# Fitting an antibody to an Imm33-like domain

This site on a bacterial Imm33-like domain-containing protein poses a mixed chemical problem. Acidic side chains lie among aromatic rings, aliphatic groups and exposed loop backbone. A binder must cover the nonpolar surface while supplying partners for the polar groups it takes out of water.

Target: MTTDQRLIANRFSVDPVPPCEGAEIGVARNVRDDLWPVNGMRHPVTDGVAGWYIWAGETLSNASDFFVPLHVRHLREWCPVVFPYLALPPGWRFLLAPGYEDVWYDGDLLRPGIE

Starting antibody Fv: VH: EVQLVESGGGLVQPGGSLRLSCAASGFDLYIFTMNWVRQAPGKGLEWVGEIQNQYNGGTTHYAESVKGRFTISRDDSKNSLYLQMNSLKTEDTAVYYCARLGMFGGPSSGGHGGSDPWGQGTTVTVSS VL: DIVMTQTPLSLSVTPGQPASISCKSSQSVNYFSLSFSLNWVLQKPGQSPQRLIYEVSKRDSGVPDRFSGSGSGTDFTLKISRVEAEDVGVYYCMQGFELTTFGQGTKLEIK

The predicted pose of the binder on its target:
């Protein structure tokens, strides 16, 4: 767990759940396109899967190939701005832009079959 | 306090033009899609159009009923949204609201708990 | 365009009794398994619209807990457990999944 990840977890008063560097996340390719805001949400952790879904811009696509699997260690290259937030536990969301930060808990991410 | 304040409404003849303004305070406009919504007398809410933030190219979309006649613009340095209305018709008579209608944004995107403000509206009357 | 259909369009309720408003979308308004973009808006007489419920079931600040939202996919419901006189107005569902569309509105009146 990096120093920045620890600082973010402390700021939001959570017990950190750092992802394994070799775990996979879902990331949209558009995070490399200088689009803002950048969004993240964390589903439950499973073996080899860190639970994060990360995308950029003001629209989310339901195309089956919108998200691609990426190992956490490669996220430093694709979208470094989100890396300090990756130790936020399952159920947490963020929305980031230059000069803007919103971080919050959404328990609906932890429940299958959201009503 | 998060606020949106519309202005620029008035009485105009059919075929005329009018420019509405919306001033935002208590939150920064620059990362949000912003919307215009109107309500004709005795009718329901009708979406007029949107403008996305500058990082997404400031892309605009419009309802079919106004496409080609209305233009939405923004000036993020002034925290302001605009609606240029041309070739006005009597059916454009309505109260016009600006609104964020945010799909994305948590509790701090307009202050604690106030994440989707609506303005008080400005009245446009198109009558000969 | 995604069409939002509300039922009923008018509702007359004795104070203290429950009320329920249905909203049905012409296509799913989910992202994955979540309906981020389904909101409920109230317009009280002579006032601007105000958001009551966002992301299907989350109450805005200051909204009493007698208001609850539920649903997923295409079928959504707003419930008021005990209607009070201050609840009169027109209730709209709205989706922001693909552009923005509103339901026709449901006028709530006190019997």
């Amino acid at each position: 767990m990096t120093t920045d990840q620890r600082l973010i977890a402390n700021r939001f008063s959570v017990d950190p759940v750092p992802p394994c560097e070799g775990a996979e996340i879902g990331v949209a390719r558009n995070v490399r396109d200088d689009l803002w805001p950048v969004n993240g949400m964390r589903h439950p952790v499973t073996d080899g899967v860190a639970g994060w879904y990360i995308w950029a811009g003001e629209t989310l696509s339901n195309a089956s190939d919108f998200f691609v699997p990426l190992h956490v260690r490669h996220l430093r290259e694709w979208c470094p701005v989100v890396f300090p937030y990756l130790a936020l536990p399952p159920g947490w969301r963020f929305l980031l832009a230059p000069g803007y930060e919103d971080v919050w808990y959404d328990g609906d991410l932890l429940r299958p079959g959201i009503e | 306090e998060v606020q949106l304040v519309e202005s620029g409404g008035g009485l105009v003849q059919p075929g005329g033009s009018l420019r509405l303004s919306c001033a935002a305070s208590g939150f920064d406009l620059y990362i949000f899609t912003m919307n215009w919504v109107r309500q004709a007398p005795g009718k329901g809410l009708e979406w007029v159009g949107e403008i996305q933030n500058q990082y997404n190219g400031g892309t605009t979309h419009y309802a079919e009923s106004v496409k080609g006649r209305f233009t939405i613009s923004r000036d993020d340095s002034k925290n302001s949204l605009y609606l240029q209305m041309n070739s006005l018709k009597t059916e454009d008579t309505a109260v016009y609201y600006c609104a964020r209608l945010g799909m994305f944004g948590g509790p701090s995107s307009g202050g604690h708990g106030g994440s989707d403000p609506w303005g008080q509206g400005t009245t446009v009357t198109v009558s000969s | 365009d995604i069409v939002m259909t509300q039922t009923p369009l008018s509702l007359s309720v004795t104070p203290g009794q429950p009320a329920s408003i249905s909203c049905k979308s012409s296509q799913s308004v989910n992202y994955f398994s979540l309906s981020f973009s389904l909101n409920w808006v109230l317009q009280k007489p002579g006032q601007s619209p105000q958001r009551l419920i966002y992301e299907v079931s989350k109450r805005d600040s200051g909204v009493p807990d007698r208001f609850s939202g539920s649903g997923s996919g295409t079928d959504f419901t707003l419930k008021i457990s005990r209607v009070e006189a201050e609840d009169v107005g027109v209730y709209y569902c709205m989706q922001g999944f693909e552009l923005t569309t509103f339901g026709q509105g449901t006028k709530l009146e006190i019997k």

Binder residues carry H: for the heavy chain or L: for the light chain, and target residues have no prefix. Numbering is sequential along each chain. Every structure and binding outcome here is a computational prediction, not a measurement.

## Step 1

Problem: In CDR-L1, L:Phe36 rests against Met41, Leu60 and Arg93. Would the L:F36L variant be expected to bind less well than the starting design?

Solution: No, comparable binding is expected, and the edit is not kept. Leucine retains only the Met41 contact, while L:Tyr31 gains a hydrogen bond to the Leu60 backbone. The ring appears dispensable.

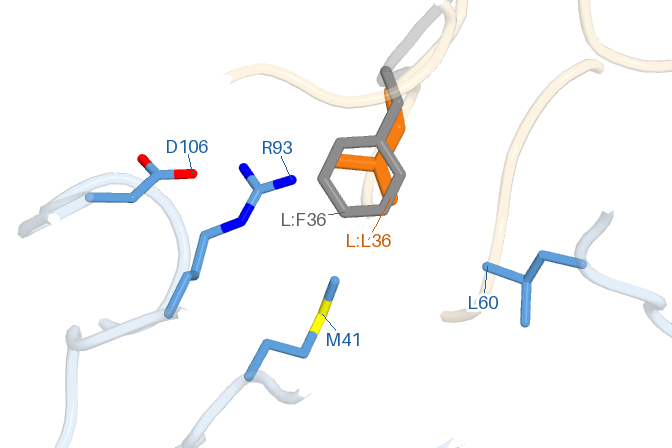
L:F36L beside Met41, Leu60 and Arg93, with the old side chain gray, the new one orange and target residues blue. Throughout, dashed lines are the polar contacts of just the one model drawn; the text follows the consensus of the predictions, so the two can differ.

## Step 2

Problem: H:Thr33 in CDR-H1 hydrogen-bonds to Glu58 through both backbone and side chain, as H:Ser108 in CDR-H3 does to Asp102. Weaker or stronger: the binder with H:T33N/H:S108L?

Solution: Weaker, by prediction, so both edits are dropped. H:Asn33 touches Glu58 without hydrogen bonding, H:Leu108 lies against Tyr100, and H:Asn53 in CDR-H2 loses its hold on Glu58. Depriving the carboxylates of partners is the likely cost, though neither edit can be blamed alone.

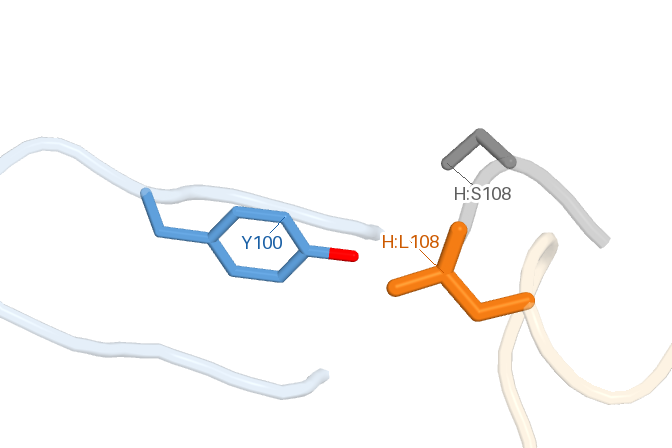
H:S108L beside Tyr100, with the old binder laid onto the new pose.

## Step 3

Problem: H:Thr33 hydrogen-bonds to Glu58, and L:Lys58 in CDR-L2 forms salt bridges with Asp106 and Asp108. Assume H:T33Y/L:K58Y is introduced. Is binding predicted to drop?

Solution: Yes, it is predicted to drop sharply, and the starting design stays. H:Tyr33 merely touches Glu58, and H:Asn53 again loses that residue. L:Tyr58 contacts both aspartates and hydrogen-bonds to Asp106, but offers no positive charge. Together these losses probably outweigh new CDR-H3 contacts with Tyr100 and Asp102.

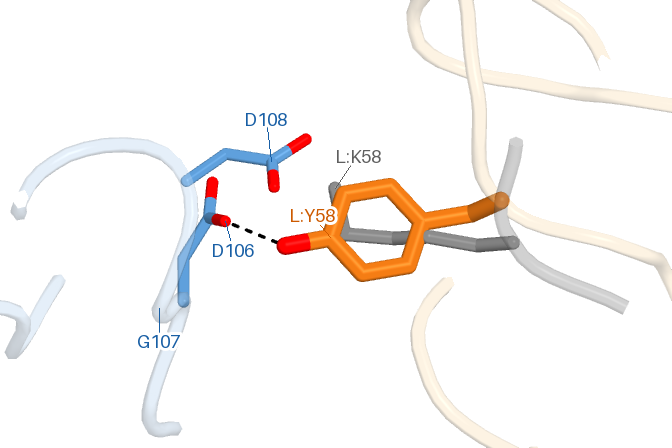
L:K58Y beside Asp106, Gly107 and Asp108.

## Step 4

Problem: H:Ile31 in CDR-H1 sits against Ala97 and Tyr100. Predict the consequence of H:I31R for target engagement.

Solution: Weaker engagement is expected, so isoleucine stays. Arginine trades those nonpolar contacts for a hydrogen bond to the Pro98 backbone. H:Tyr30 loses its own bond there, and H:Asn53 loses part of its contact with Glu58. A compact hydrophobic group seems to suit this patch better than a long, charged one.

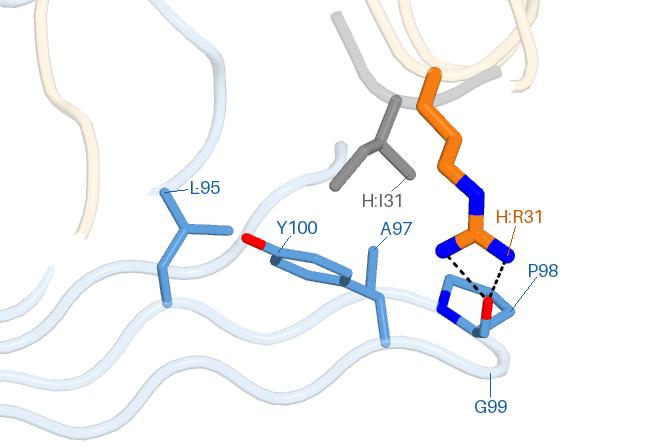
H:I31R beside Ala97, Pro98 and Tyr100.

## Step 5

Problem: H:Tyr55 in CDR-H2 lies against Trp36 and Pro98, while L:Ser33 in CDR-L1 grazes Ile114. Does H:Y55F/L:S33G favour binding or disfavour it?

Solution: Neither, the prediction suggests, and the pair is set aside. Phenylalanine keeps the tyrosine's partners, glycine makes no lasting contact, and H:Asn56 loses a hydrogen bond to the Trp36 backbone. The ring of H:Tyr55 probably matters more than its hydroxyl.

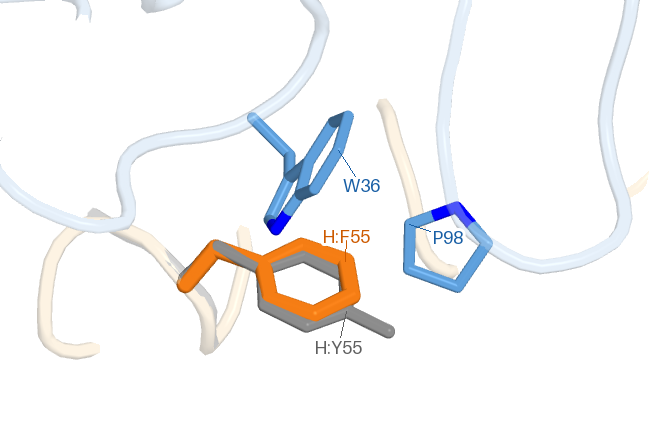
H:Y55F beside Trp36 and Pro98.

## Step 6

Problem: H:Y55W enlarges the ring that meets Trp36 and Pro98. Would this variant be expected to bind less well than the best design so far?

Solution: No, comparable binding is predicted, and tyrosine stays. Tryptophan meets the same residues, while H:Ser108 loses its side-chain bond to Asp102 and H:Ser109 leaves Tyr100. The extra aromatic surface apparently brings no net gain.

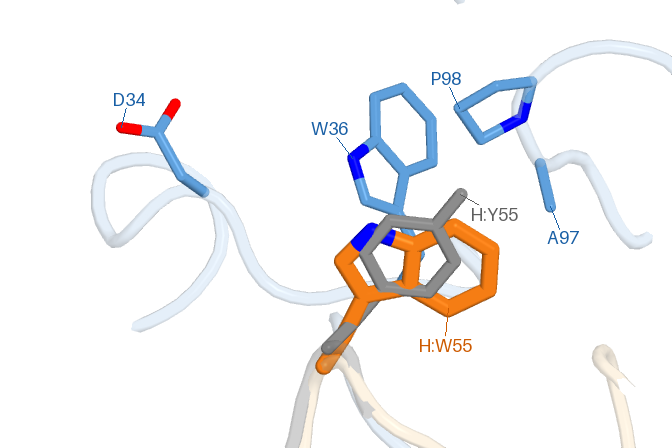
H:Y55W beside Asp34, Trp36, Ala97 and Pro98.

## Step 7

Problem: H:Tyr30 in CDR-H1 hydrogen-bonds to the Pro98 backbone, and L:Phe32 in CDR-L1 touches Phe67. Weaker or stronger: the binder with H:Y30T/L:F32L?

Solution: Neither, as modelled, so the edits are not kept. Threonine has no stable contact with the target, whereas leucine reaches Met41 and Tyr53 as well as Phe67. A loss and a gain may cancel, or both may be minor.

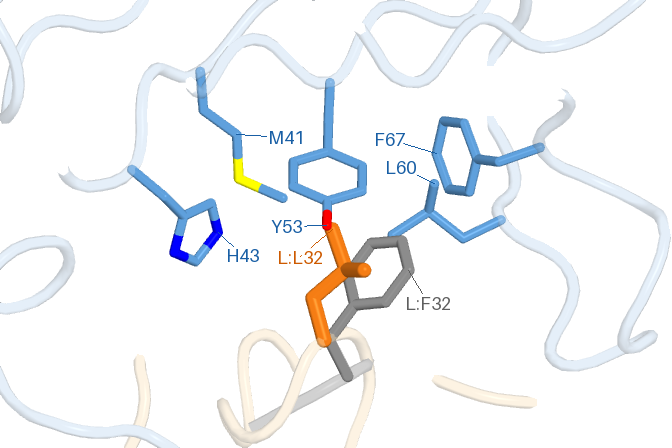
L:F32L beside Met41, Tyr53 and Phe67.

## Step 8

Problem: H:Gln52 in CDR-H2 only brushes Glu58 and Thr59, and H:Gly102 in CDR-H3 has no regular target partner. Assume H:Q52R/H:G102R is introduced. Is binding predicted to drop?

Solution: No, it is predicted to rise, and this becomes the best design so far. H:Arg52 still only brushes Glu58 and Thr59, H:Arg102 grazes Tyr100, and H:Ser109 loses its Tyr100 contact. These contacts do not explain the gain. Added positive charge near an acidic surface may help, but the share of each arginine is unknown.

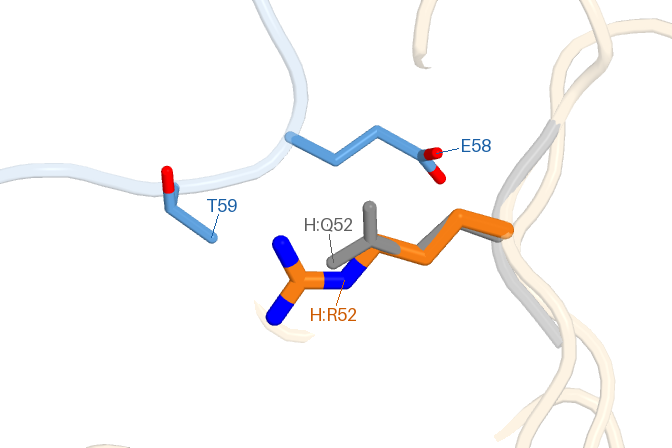
H:Q52R beside Glu58 and Thr59.

## Step 9

Problem: In the design carrying both arginines, H:Gly111 in CDR-H3 makes no lasting target contact. Predict the consequence of H:G111D for target engagement.

Solution: Little change is expected, and glycine stays. Aspartate finds no partner either, while H:Phe104 gains contact with Asn39 and L:Leu34 loses His43. The new negative charge probably sits too far from the target to matter.

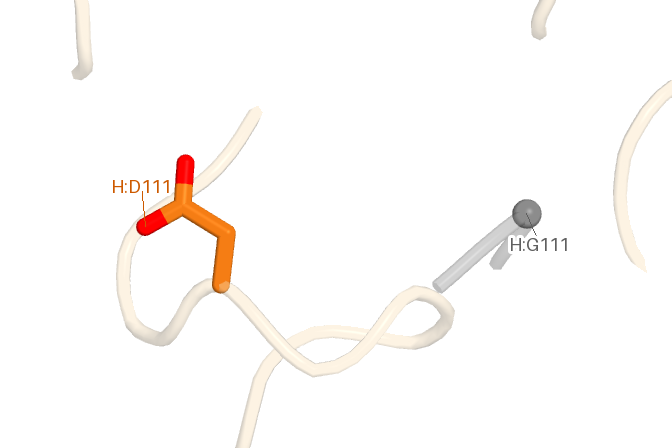
H:G111D, with the old binder laid onto the new pose and no target residue near enough to draw.

## Step 10

Problem: L:Tyr31 in CDR-L1 now touches Leu60 and Ser61 and hydrogen-bonds to the Leu60 backbone. Does L:Y31N favour binding or disfavour it?

Solution: Neither, by prediction, and the edit is left behind. Asparagine bonds to the Ser61 backbone instead, and L:Phe97 in CDR-L3 picks up Leu60 and Ser61. This may offset the missing ring, along with lost contacts from L:Asn30 to Asn62 and L:Phe36 to Arg93.

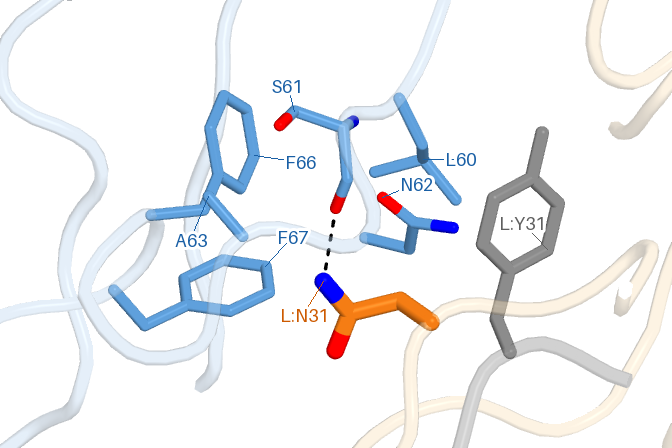
L:Y31N beside Leu60, Ser61 and Asn62.

## Step 11

Problem: L:Y31F keeps the ring that touches Leu60 and Ser61 but removes the hydroxyl bonded to the Leu60 backbone. Would this variant be expected to show weaker binding than the best design so far?

Solution: No, better binding is predicted, and the edit is carried forward. Phenylalanine contacts Trp55, Phe66 and Phe67 in addition to Leu60 and Ser61. With no hydroxyl to satisfy, the ring presumably settles more easily into this aromatic cluster. Elsewhere, H:Arg52 now leans on Glu58 and hydrogen-bonds to Thr59, and H:Asn56 meets Gly57, while L:Phe36 releases Leu60 and Arg93.

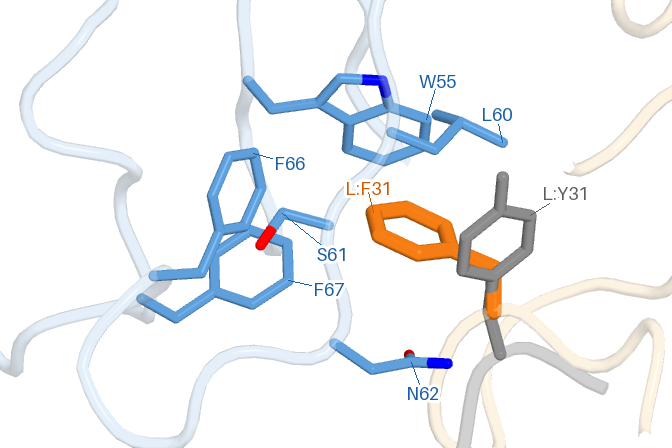
L:Y31F beside Trp55, Leu60, Ser61, Phe66 and Phe67.

## Step 12

Problem: Neither H:Met103 nor H:Gly110 in CDR-H3 touches the target consistently. Weaker or stronger: the binder with H:M103F/H:G110R?

Solution: Neither, as computed, so the pair is not kept. The new residues also lack steady partners. H:Arg102 gains a bond to the Glu58 backbone and L:Phe32 reaches Met41 and His43, but CDR-L1 loses backbone bonds to Asn62 and H:Arg52 slips off Glu58. These shifts may balance out.

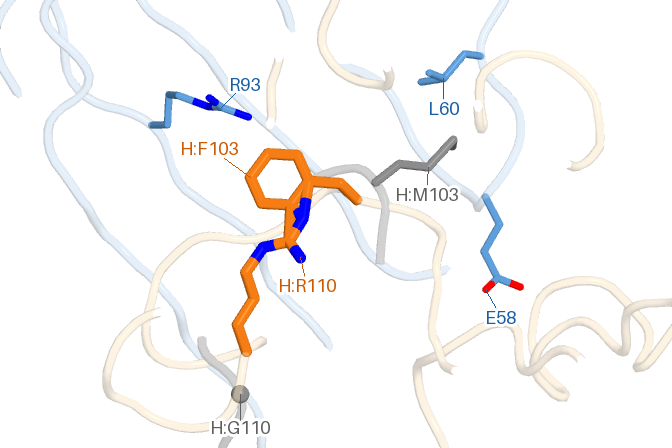
H:M103F/H:G110R with Glu58, Leu60 and Arg93.

## Step 13

Problem: H:Thr33 holds Glu58 through its backbone and hydroxyl. Assume H:T33S is introduced. Is binding predicted to drop?

Solution: No, it is predicted to stay level, and threonine remains. Serine preserves these hydrogen bonds, although H:Asn53 loses its side-chain bond to Glu58. Asparagine and tyrosine do not preserve them in steps 2 and 3, which suggests that this position suits a small side chain with a hydroxyl.

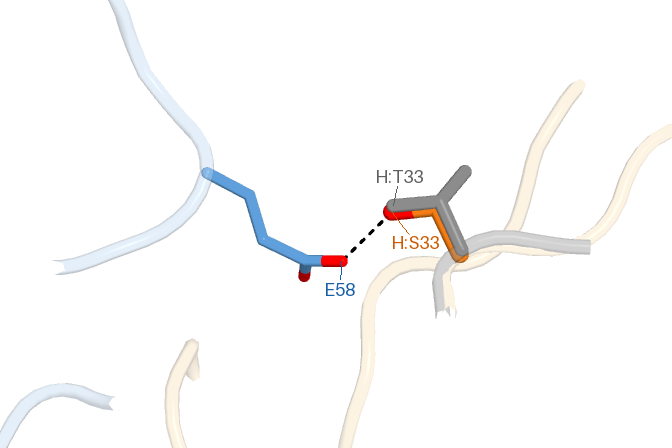
H:T33S beside Glu58.

## Step 14

Problem: H:Met103 has no stable target contact, while L:Phe31 meets Trp55, Leu60, Ser61, Phe66 and Phe67. Predict the consequence of H:M103Y/L:F31Y for target engagement.

Solution: Weaker engagement is predicted, and both edits are dropped. H:Tyr103 finds no partner. L:Tyr31 gains Asn62 but loses Trp55 and Phe66, and although its CDR-L1 neighbours add contacts, CDR-H2 loosens around Gly57 and Glu58. The restored hydroxyl at L:31 is the likelier cause, because step 11 tests the opposite change alone.

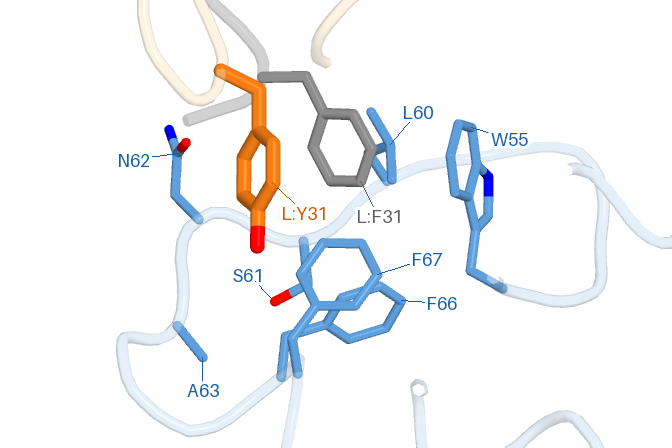
L:F31Y beside Trp55, Leu60, Asn62, Phe66 and Phe67.

## Step 15

Problem: H:Phe104 in CDR-H3 now rests on Leu60. Does H:F104Y favour binding or disfavour it?

Solution: Neither, it seems from the prediction, and phenylalanine stays. Tyrosine keeps the Leu60 contact and adds no hydrogen bond to the target. There appears to be room for a hydroxyl here, but no reward for it.

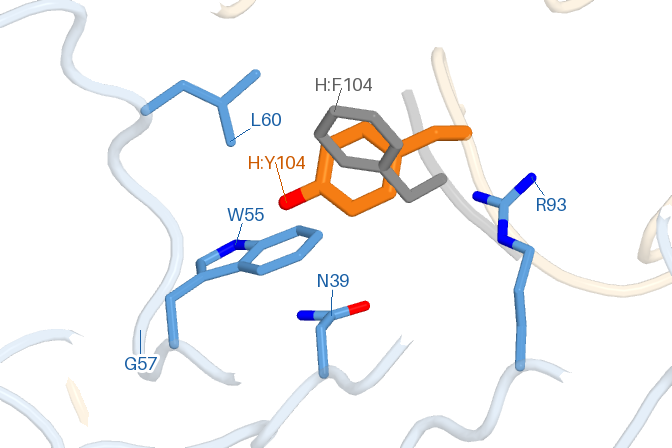
H:F104Y beside Asn39, Trp55 and Leu60.

## Step 16

Problem: In the best design so far, neither H:Gly110 nor L:Phe36 maintains contact with the target. Would the H:G110R/L:F36L variant be expected to bind less well?

Solution: No, comparable binding is expected, and the pair is set aside. Arginine remains unpartnered, leucine skims Met41 and Arg93, and H:Phe104 gains Asn39. Both positions seem peripheral, and positive charge apparently does not help everywhere.

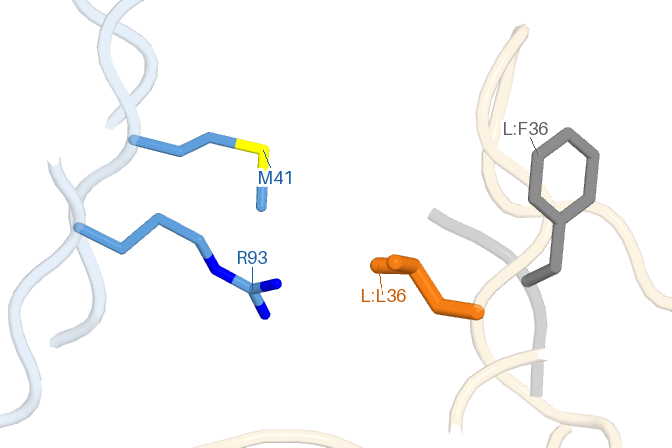
L:F36L beside Met41 and Arg93.

## Step 17

Problem: The ring of H:Tyr55 still covers Trp36 and Pro98. Weaker or stronger: the binder with H:Y55V?

Solution: Weaker, as modelled, so tyrosine stays. Valine touches Leu35 and Trp36 but misses Pro98. Neighbouring CDR-H2 residues lose contacts with Gly57 and Glu58, though the light chain gains some with Arg93 and Ser61. Since phenylalanine and tryptophan are tolerated, a broad ring is probably needed to span Trp36 and Pro98.

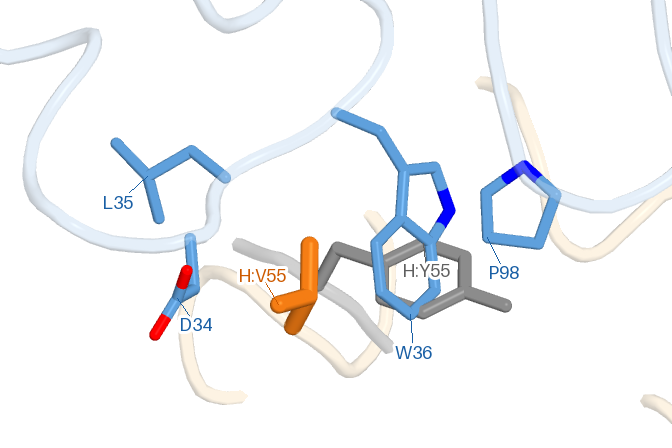
H:Y55V beside Leu35, Trp36 and Pro98.

## What this target wants

The best design overall carries H:Q52R/H:G102R/L:Y31F. It is predicted to bind far better than the starting design, and its interface is modelled with confidence.

Final design: VH: EVQLVESGGGLVQPGGSLRLSCAASGFDLYIFTMNWVRQAPGKGLEWVGEIRNQYNGGTTHYAESVKGRFTISRDDSKNSLYLQMNSLKTEDTAVYYCARLRMFGGPSSGGHGGSDPWGQGTTVTVSS VL: DIVMTQTPLSLSVTPGQPASISCKSSQSVNFFSLSFSLNWVLQKPGQSPQRLIYEVSKRDSGVPDRFSGSGSGTDFTLKISRVEAEDVGVYYCMQGFELTTFGQGTKLEIK

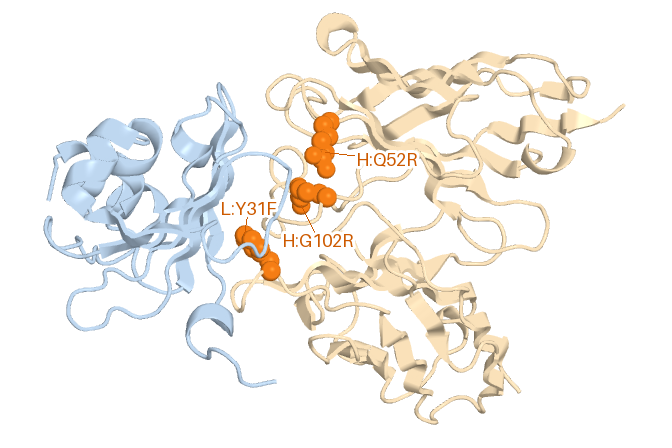
The final complex, with the target pale blue, the binder pale orange and side chains that differ from the start as orange spheres.

The predictions favour hydrogen-bond donors and positive charges around the target's acids. Glu58 is held by H:Thr33, H:Asn53 and H:Asn56, with serine an acceptable substitute at H:33. H:Ser108 and the H:Gly106 backbone serve Asp102, and L:Lys58 pairs with Asp106 and Asp108, while L:Glu55 meets the basic Arg93. Arginines at H:52 and H:102 are favoured as a pair.

On the nonpolar patches, the predictions favour phenylalanine at L:31 against Trp55, Leu60, Phe66 and Phe67, an aromatic ring at H:55 across Trp36 and Pro98, and isoleucine at H:31 against Ala97 and Tyr100.

They argue against arginine at H:31, valine at H:55 and a return to tyrosine at L:31. They also disfavour enlarging H:33 while removing the H:108 hydroxyl or the L:58 charge, although those edits are tested only in pairs.